The target was a bacterial ABC transporter substrate-binding protein, or possibly one domain of it.

Target sequence: MPLDVVSFKQISRILELTDSLGLNREWVEIPLSPESPGLVRKLANGKLEIIVDADQPFDDWLGSLPKHIQLAQET

Starting antibody Fv, numbered sequentially along each chain: VH: QVQLQQSGPELEKPGASVKISCKASGYSFSNSAMNWVKQSHGKSLEWIGLIVPRDDRISYNQKFRGKATLTVDKSSSTAYMDLLSLTSEDSAVYFCARLDIYNRKKHYWGSGTPVTVSS VL: DIELTQSPAIMSASPGEKVTMTCSASSSDDFIHWYQQKSGTSPKRWIYDDTKLDSGVPGRFSGSGSGNSYSLTISSVEAEDDATYYCQQLDLPSGTFGSGTKVEIK

Computed backbone of the complex, before any changes:
Amino acid sequence: MPLDVVSFKQISRILELTDSLGLNREWVEIPLSPESPGLVRKLANGKLEIIVDADQPFDDWLGSLPKHIQLAQET
Amino acid sequence: QVQLQQSGPELEKPGASVKISCKASGYSFSNSAMNWVKQSHGKSLEWIGLIVPRDDRISYNQKFRGKATLTVDKSSSTAYMDLLSLTSEDSAVYFCARLDIYNRKKHYWGSGTPVTVSS
Amino acid sequence: DIELTQSPAIMSASPGEKVTMTCSASSSDDFIHWYQQKSGTSPKRWIYDDTKLDSGVPGRFSGSGSGNSYSLTISSVEAEDDATYYCQQLDLPSGTFGSGTKVEIK
């Protein structure tokens, strides 16, 4: 079943990862609605938007997140 | 600092409706989940539901679907709960509780709104 | 839906005794929080995110969890700990409370 909503526990794990990458939590936005597929992009206001992938197991998606963040920041 | 100001006690007749408010003071309303909790006299706590204003997401305890309706006014930082078709079983204290989505250490609990439904 | 089974419903303890109460969840995907409520007052969150003490909570309190079983322990109870304790699994999309454990200090 696709993920319907991002849980607070999942948000906590994403933010621990972004902390480890040196990202300030004030500049990270994690929508509660996942998408198929997910997306990481820079917003016009300077925040990094991290949209959780609805179709992947969360742990697998989270493992790939550093690469997606790196690609979004290189644009 | 952050406070939740709930509306005052309600005394109603069976079949009536009531609207309870919960006003957040401060600047952090948008990154919160506003929860609503029922406690009948001398009984345990029952979760009614939650609303997340940033994402317009509402979740209800199945037991309270059709009984409770949650809304927010983002401009006034006020959450509302409507209780419909009141019966004596709805007599309780109703609490709002705010949890910050990103920092769960930030949690605030209202003082409660008593609702009495008299026959 | 998440179901929380909290036990015991009532317990008595003398000052200085160790007290443990449990909360069994049907799912381990969400955080467990604990609340303390004294008669005639609003509930206060006591422990959040399974194990973290809220501000002002005495160090004699601890929370733990393994699998679907969570517990709140008071290492050496004091008279002021006389209260009802509720566990809650509060995460999207749900927020179920346990039925409570009433701790009576003799």

All structures and binding effects described here were computed, and none should be taken as an experimental result.

## Candidate 1

The mutation VH Tyr102Leu, in CDR-H3, scored far below the starting design. Tyrosine had rested against Ile11 and Leu15 of the target helix and hydrogen-bonded to the backbone of Ile30 in a target loop. Leucine touched only Ile30, and the pose shifted. With no polar group on its side chain, it probably could not bridge helix and loop in the same way.

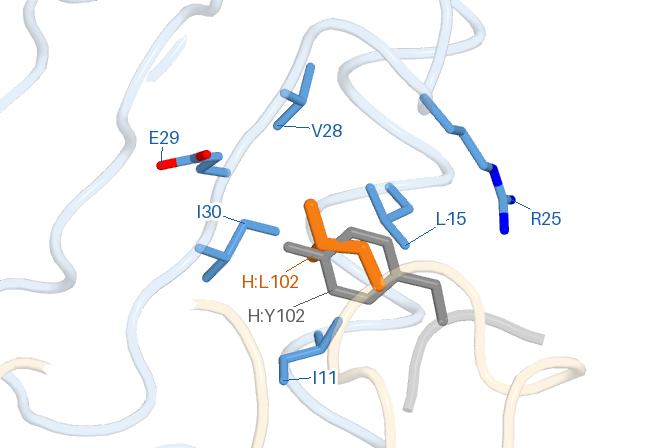
VH Tyr102Leu near target Ile11, Leu15 and Ile30, with the old side chain gray, the new one orange and target residues blue. Here and below, any dashes link polar atoms that lie close in one sampled model; some don't hold up in repeat predictions, and the text doesn't count them.

## Candidate 2

With VH Tyr102Gly, predicted affinity decreased sharply, and the binder could not be placed reliably. Glycine offered no side chain to reach the target's helix or loop, and it may also have made CDR-H3 more flexible.

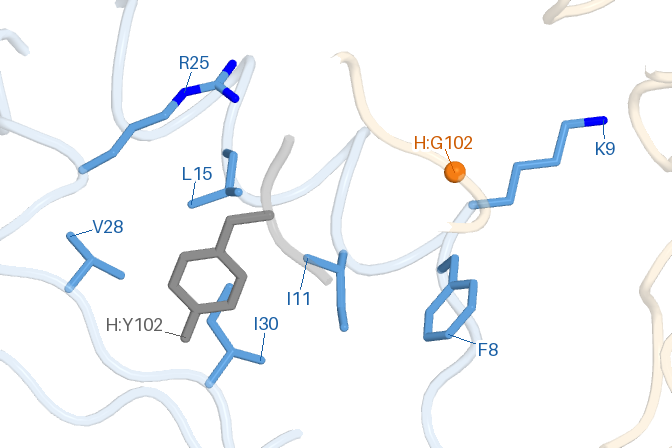
VH Tyr102Gly laid onto the earlier pose, near target Ile11, Leu15 and Ile30.

## Candidate 3

VH Tyr102Trp, combined with VL Ser28Ala in CDR-L1, ranked far worse. The binding mode became uncertain. Tryptophan is bulkier than tyrosine and lacks its hydroxyl, while VL Ser28 had bonded to target Lys9 through its backbone, which alanine retains. This made tryptophan the likelier cause, although the pair did not separate the effects.

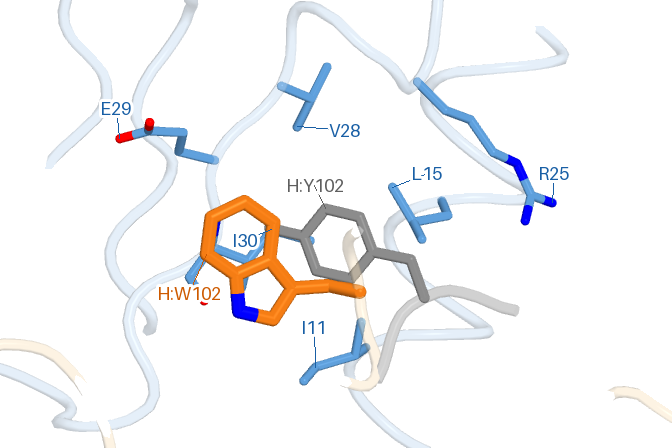
VH Tyr102Trp with target Ile11, Leu15 and Ile30.

## Candidate 4

Pairing VH Ile101Thr in CDR-H3 with VL Ser28Ala had a strongly negative predicted effect. No dependable pose emerged. VH Ile101 had lain against Phe8 of the target helix, and the smaller, more polar threonine may have covered that ring poorly. Neither mutation was tested alone.

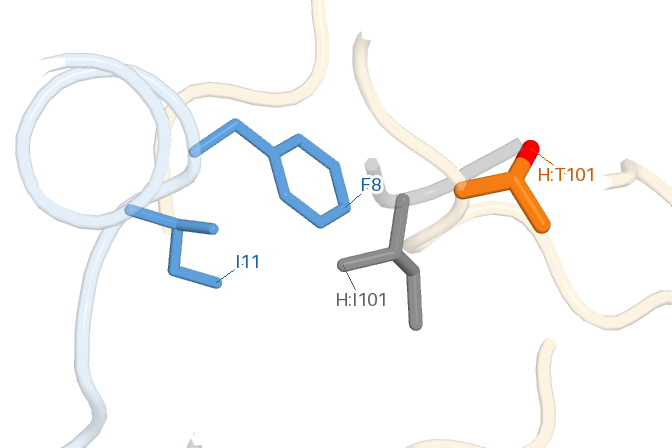
VH Ile101Thr beside target Phe8 and Ile11.

## Candidate 5

VL Asp29Tyr, in CDR-L1, made the modelled interaction much weaker and left the binder's position unresolved. The aspartate had only grazed target Lys9, so direct contacts did not explain the loss. Its charge or its influence on loop shape may have mattered.

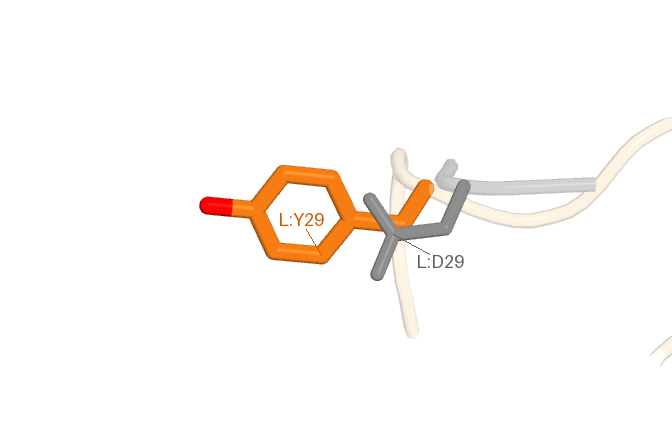
VL Asp29Tyr laid onto the earlier pose, with no target residue close enough to draw.

## Candidate 6

The combination of VH Arg104Val in CDR-H3 and VL Asp91Leu in CDR-L3 scored far below the working design, which was still the starting one. It gave no trustworthy pose. The arginine had hydrogen-bonded to target Ser12. The aspartate had sat against target Ser7 and Phe8 and bonded to the backbone of Phe8 and Lys9, as acidic side chains often do at the start of a helix. Neither hydrophobic replacement could form such bonds, so either might have contributed.

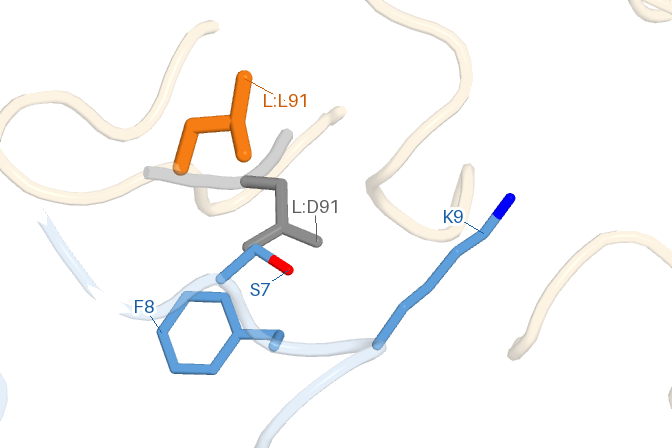
VL Asp91Leu near target Ser7, Phe8 and Lys9.

## Candidate 7

Predicted affinity increased with VH Arg57Tyr in CDR-H2, and this candidate became the working design. Arginine had touched target Val5 and engaged Asp4 through a salt bridge and a backbone hydrogen bond. Tyrosine gave up Asp4 but lay against both Val5 and Leu32. Covering these hydrophobic loop residues with a ring was apparently worth more than the ion pair, whose benefit can be small when water competes for the charges.

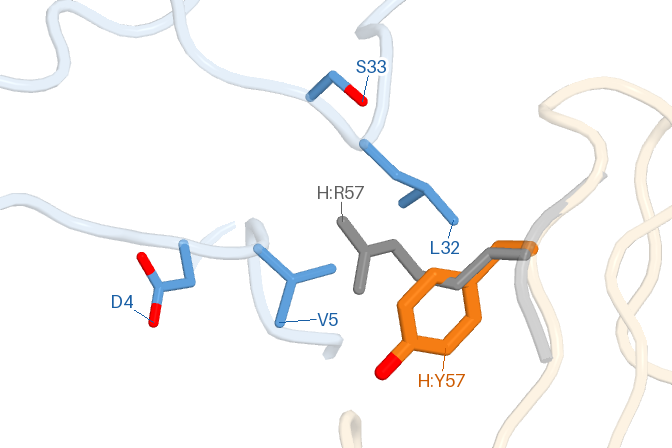
VH Arg57Tyr among target Asp4, Val5 and Leu32.

## Candidate 8

VH Asp55His, also in CDR-H2, ranked worse and was dropped. Histidine still touched target Leu32 but lost the aspartate's hydrogen bond to its backbone. VH Arg54 exchanged its bond to the target Ile30 backbone for a salt bridge with Glu29, and VL Pro93 lost contact with target Val5. The new salt bridge seemed a poor substitute for the bonds to the loop's backbone.

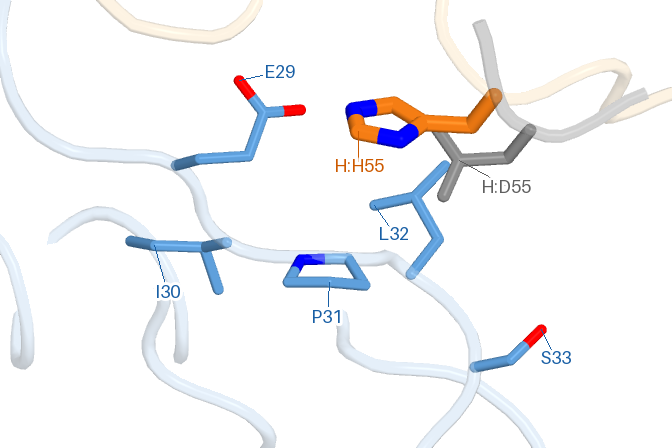
VH Asp55His alongside target Glu29, Ile30, Pro31 and Leu32.

## Candidate 9

For VL Asp91Tyr, the predicted effect was strongly negative. The binder could not be positioned with any certainty. A large ring had replaced the carboxylate that bonded to the backbone of target Phe8 and Lys9, suggesting that this working design depended on that anchor or had no room for the ring.

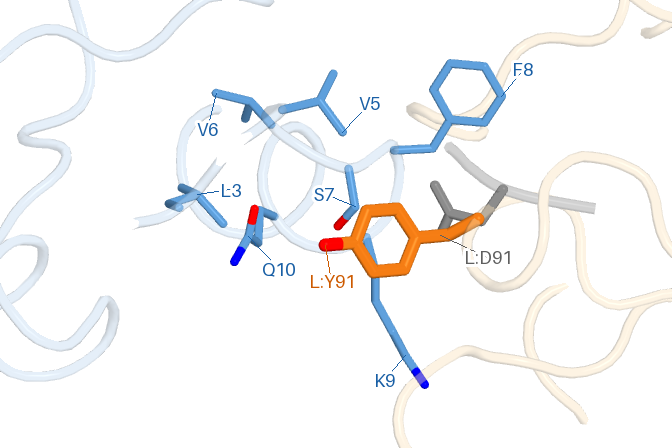
VL Asp91Tyr laid onto the earlier pose, near target Ser7, Phe8 and Lys9.

## Candidate 10

The modelled interaction became far weaker when the reversion VH Tyr57Arg was joined by VL Leu92Arg in CDR-L3. No convincing pose was found. The tyrosine had covered target Val5 and Leu32, and the leucine had nestled among Val5, Phe8 and Leu32. Since this candidate differed from the starting design only at VL position 92, the loss of the pose pointed to that mutation, which probably forced a charge into a hydrophobic cluster.

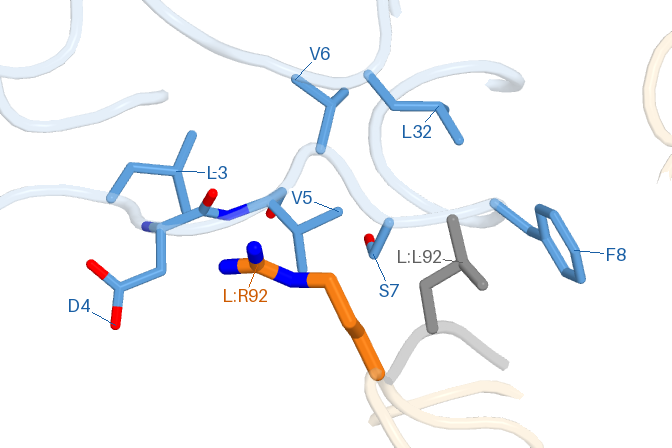
VL Leu92Arg laid onto the earlier pose, near target Val5, Phe8 and Leu32.

## Candidate 11

VL Pro93Arg, in CDR-L3, scored above the working design and was carried forward. Like proline, arginine lay against target Val5. Meanwhile, VL Phe31 lost contact with target Ser12, and VL Asp91 lost its bond to the target Lys9 backbone. These changes did not account for the gain, though removing proline may have let the loop settle differently.

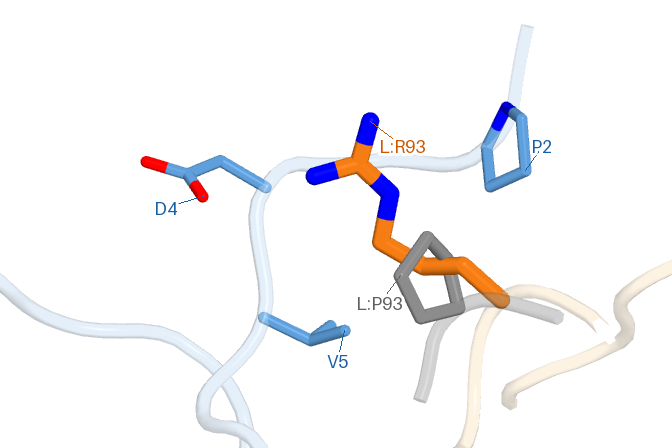
VL Pro93Arg next to target Pro2, Asp4 and Val5.

## Candidate 12

On its own, VH Arg104Val left predicted affinity essentially unchanged and was not kept. Arginine had touched target Phe8 and bonded to Ser12, whereas valine made no lasting contact. VH Ile101 also lost Phe8, while VL Phe31 regained Ser12. The arginine therefore appeared dispensable here. This cast suspicion on VL Asp91Leu in candidate 6, although the working design had since changed.

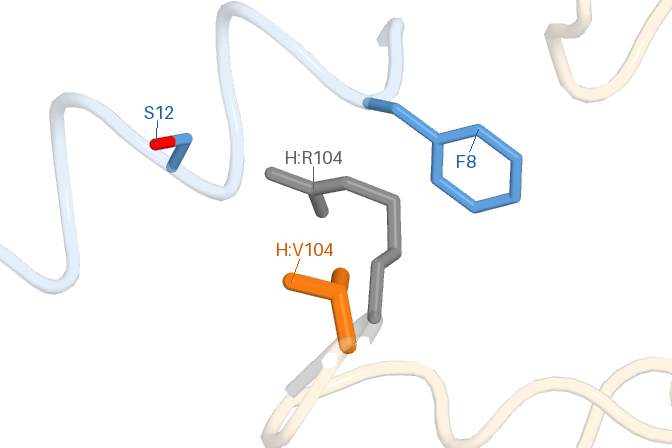
VH Arg104Val with target Phe8 and Ser12.

## Candidate 13

Together, VH Lys105Glu and VH His107Leu in CDR-H3 made the modelled interaction stronger, and both entered the working design. Neither position touched the target consistently before or after, so contacts offered no explanation. An indirect effect on loop shape or overall charge was possible, and neither mutation could be credited separately.

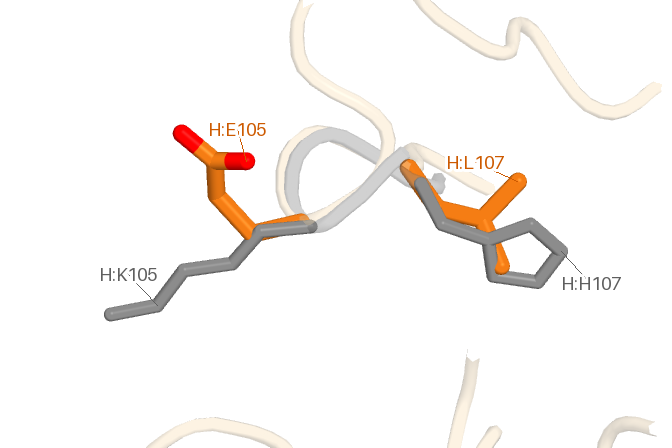
VH Lys105Glu and VH His107Leu, with no target residue close enough to draw.

## Candidate 14

VH Tyr102Asn ranked about level with the working design and was not adopted. By now, the tyrosine touched target Ile11 and Leu15, bonded to the backbone of Val28 and Ile30, and used its own backbone to bond to Arg25. Asparagine lost Ile11 and Ile30, kept the rest and added a bond to the Arg25 backbone. VH Lys106 also gained a salt bridge with target Glu26. A ring was thus not essential in this design, perhaps because the amide could still bond to the target loop.

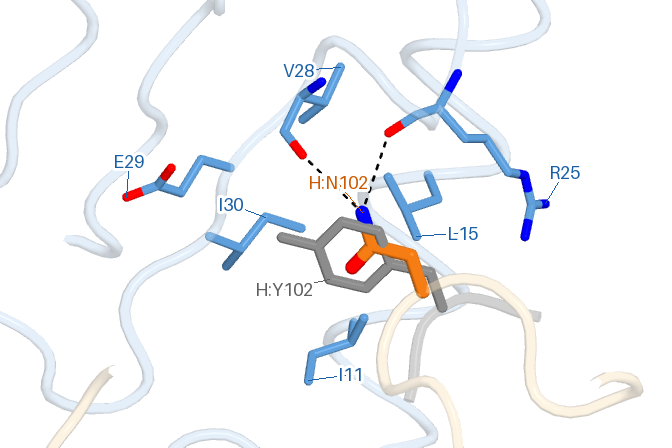
VH Tyr102Asn near target Leu15, Arg25, Val28 and Ile30.

## Candidate 15

The predicted effect of VL Ser28Asp was neutral, so serine stayed. Both residues bonded to target Lys9 through their own backbone, and the added carboxylate formed no salt bridge. A contact made by the main chain can be fairly indifferent to the side chain, as this one seemed to be.

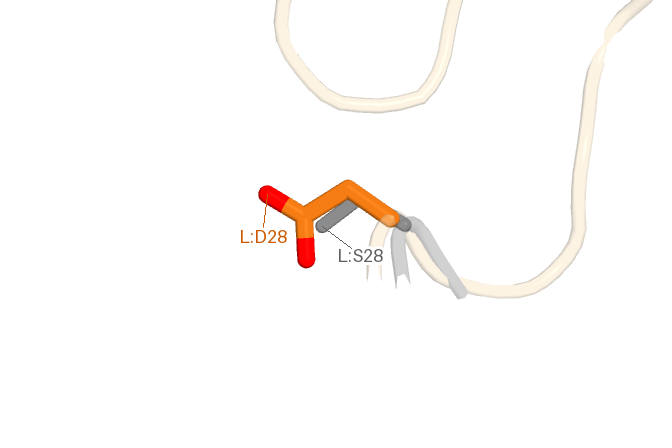
VL Ser28Asp, with no target residue close enough to draw.

## Candidate 16

Tried again in the current working design, VL Asp91Tyr scored about the same as its parent and was not retained. Tyrosine only brushed target Phe8, but VL Asp30 took over the contacts with Ser7 and Phe8, including the bond to the Phe8 backbone. This substitute aspartate plausibly explained the contrast with candidate 9. The same mutation had quite different predicted effects in designs only a few residues apart.

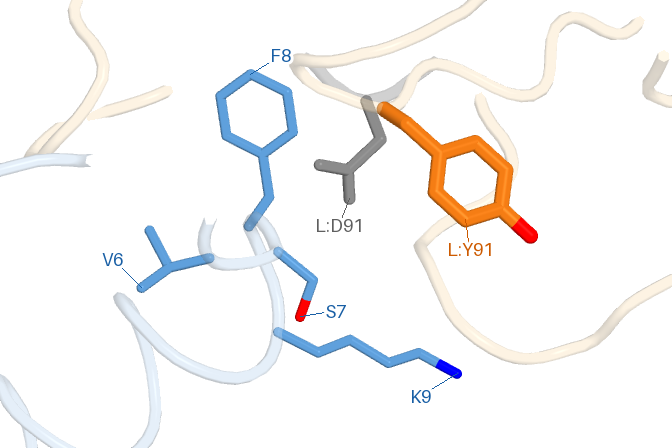
VL Asp91Tyr beside target Val6, Ser7, Phe8 and Lys9.

## Candidate 17

Predicted affinity decreased with VH Asp55Glu plus VH Tyr102Pro, and the pair was rejected. Glutamate touched target Pro31 and Leu32 but lost the bond to the Leu32 backbone. Proline scarcely reached target Ile11 and Leu15 and made none of tyrosine's hydrogen bonds. As in candidate 8, VH Arg54 left the target Ile30 backbone for Glu29, while VH Ile101 replaced VH Tyr57 against Leu32. Both mutations removed bonds to the target loop, so either could have been costly.

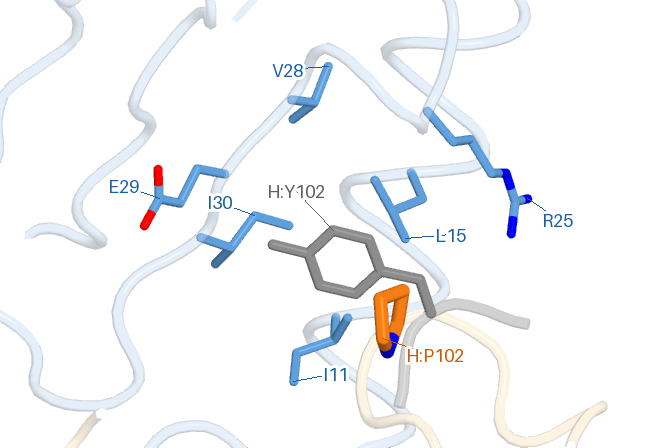
VH Tyr102Pro near target Ile11, Leu15, Arg25, Val28 and Ile30.

## The final design

Candidate 13 was the best overall, carrying VH Arg57Tyr, VH Lys105Glu, VH His107Leu and VL Pro93Arg. It ranked far better than the starting design, and its interface was predicted with confidence.

Final sequence: VH: QVQLQQSGPELEKPGASVKISCKASGYSFSNSAMNWVKQSHGKSLEWIGLIVPRDDYISYNQKFRGKATLTVDKSSSTAYMDLLSLTSEDSAVYFCARLDIYNREKLYWGSGTPVTVSS VL: DIELTQSPAIMSASPGEKVTMTCSASSSDDFIHWYQQKSGTSPKRWIYDDTKLDSGVPGRFSGSGSGNSYSLTISSVEAEDDATYYCQQLDLRSGTFGSGTKVEIK

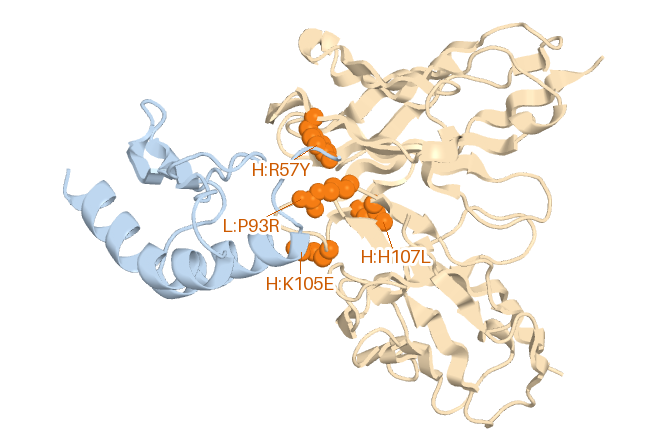
The final complex, with the target pale blue, the binder pale orange and side chains that differ from the start as orange spheres.

## What the predictions favored

The predictions favored hydrophobic cover for target Phe8, Val5 and Leu32. In the final model, VH Leu99, Ile101 and Arg104 and VL Phe31, Leu90, Asp91 and Leu92 surrounded Phe8. VH Val52 and VL Leu92 met Leu32, and the ring of VH Tyr57 spanned Val5 and Leu32, where it was preferred to arginine. Arginine did suit VL position 93, finally lying against target Val5 and bonding to the backbone of Leu3 and Val5.

Polar groups were favored where they could reach the target's backbone. VH Arg54 and the short carboxylate of VH Asp55 held the loop at Ile30 and Leu32, and an aspartate, VL Asp91 or in its absence VL Asp30, met the helix at Phe8. VH position 102 did best with a side chain able to touch Leu15 and bond to the neighboring target loop, either tyrosine or, in the improved design, asparagine. VL Ser28 and VH Arg104 each tolerated a replacement.

The predictions argued against a charge at VL position 92, leucine or glycine at VH position 102, tyrosine at VL position 29 in the starting design, and trading the target loop's backbone bonds for a salt bridge to Glu29. They also favored retaining VH Glu105 and Leu107 as a pair, even though neither held on to the target directly.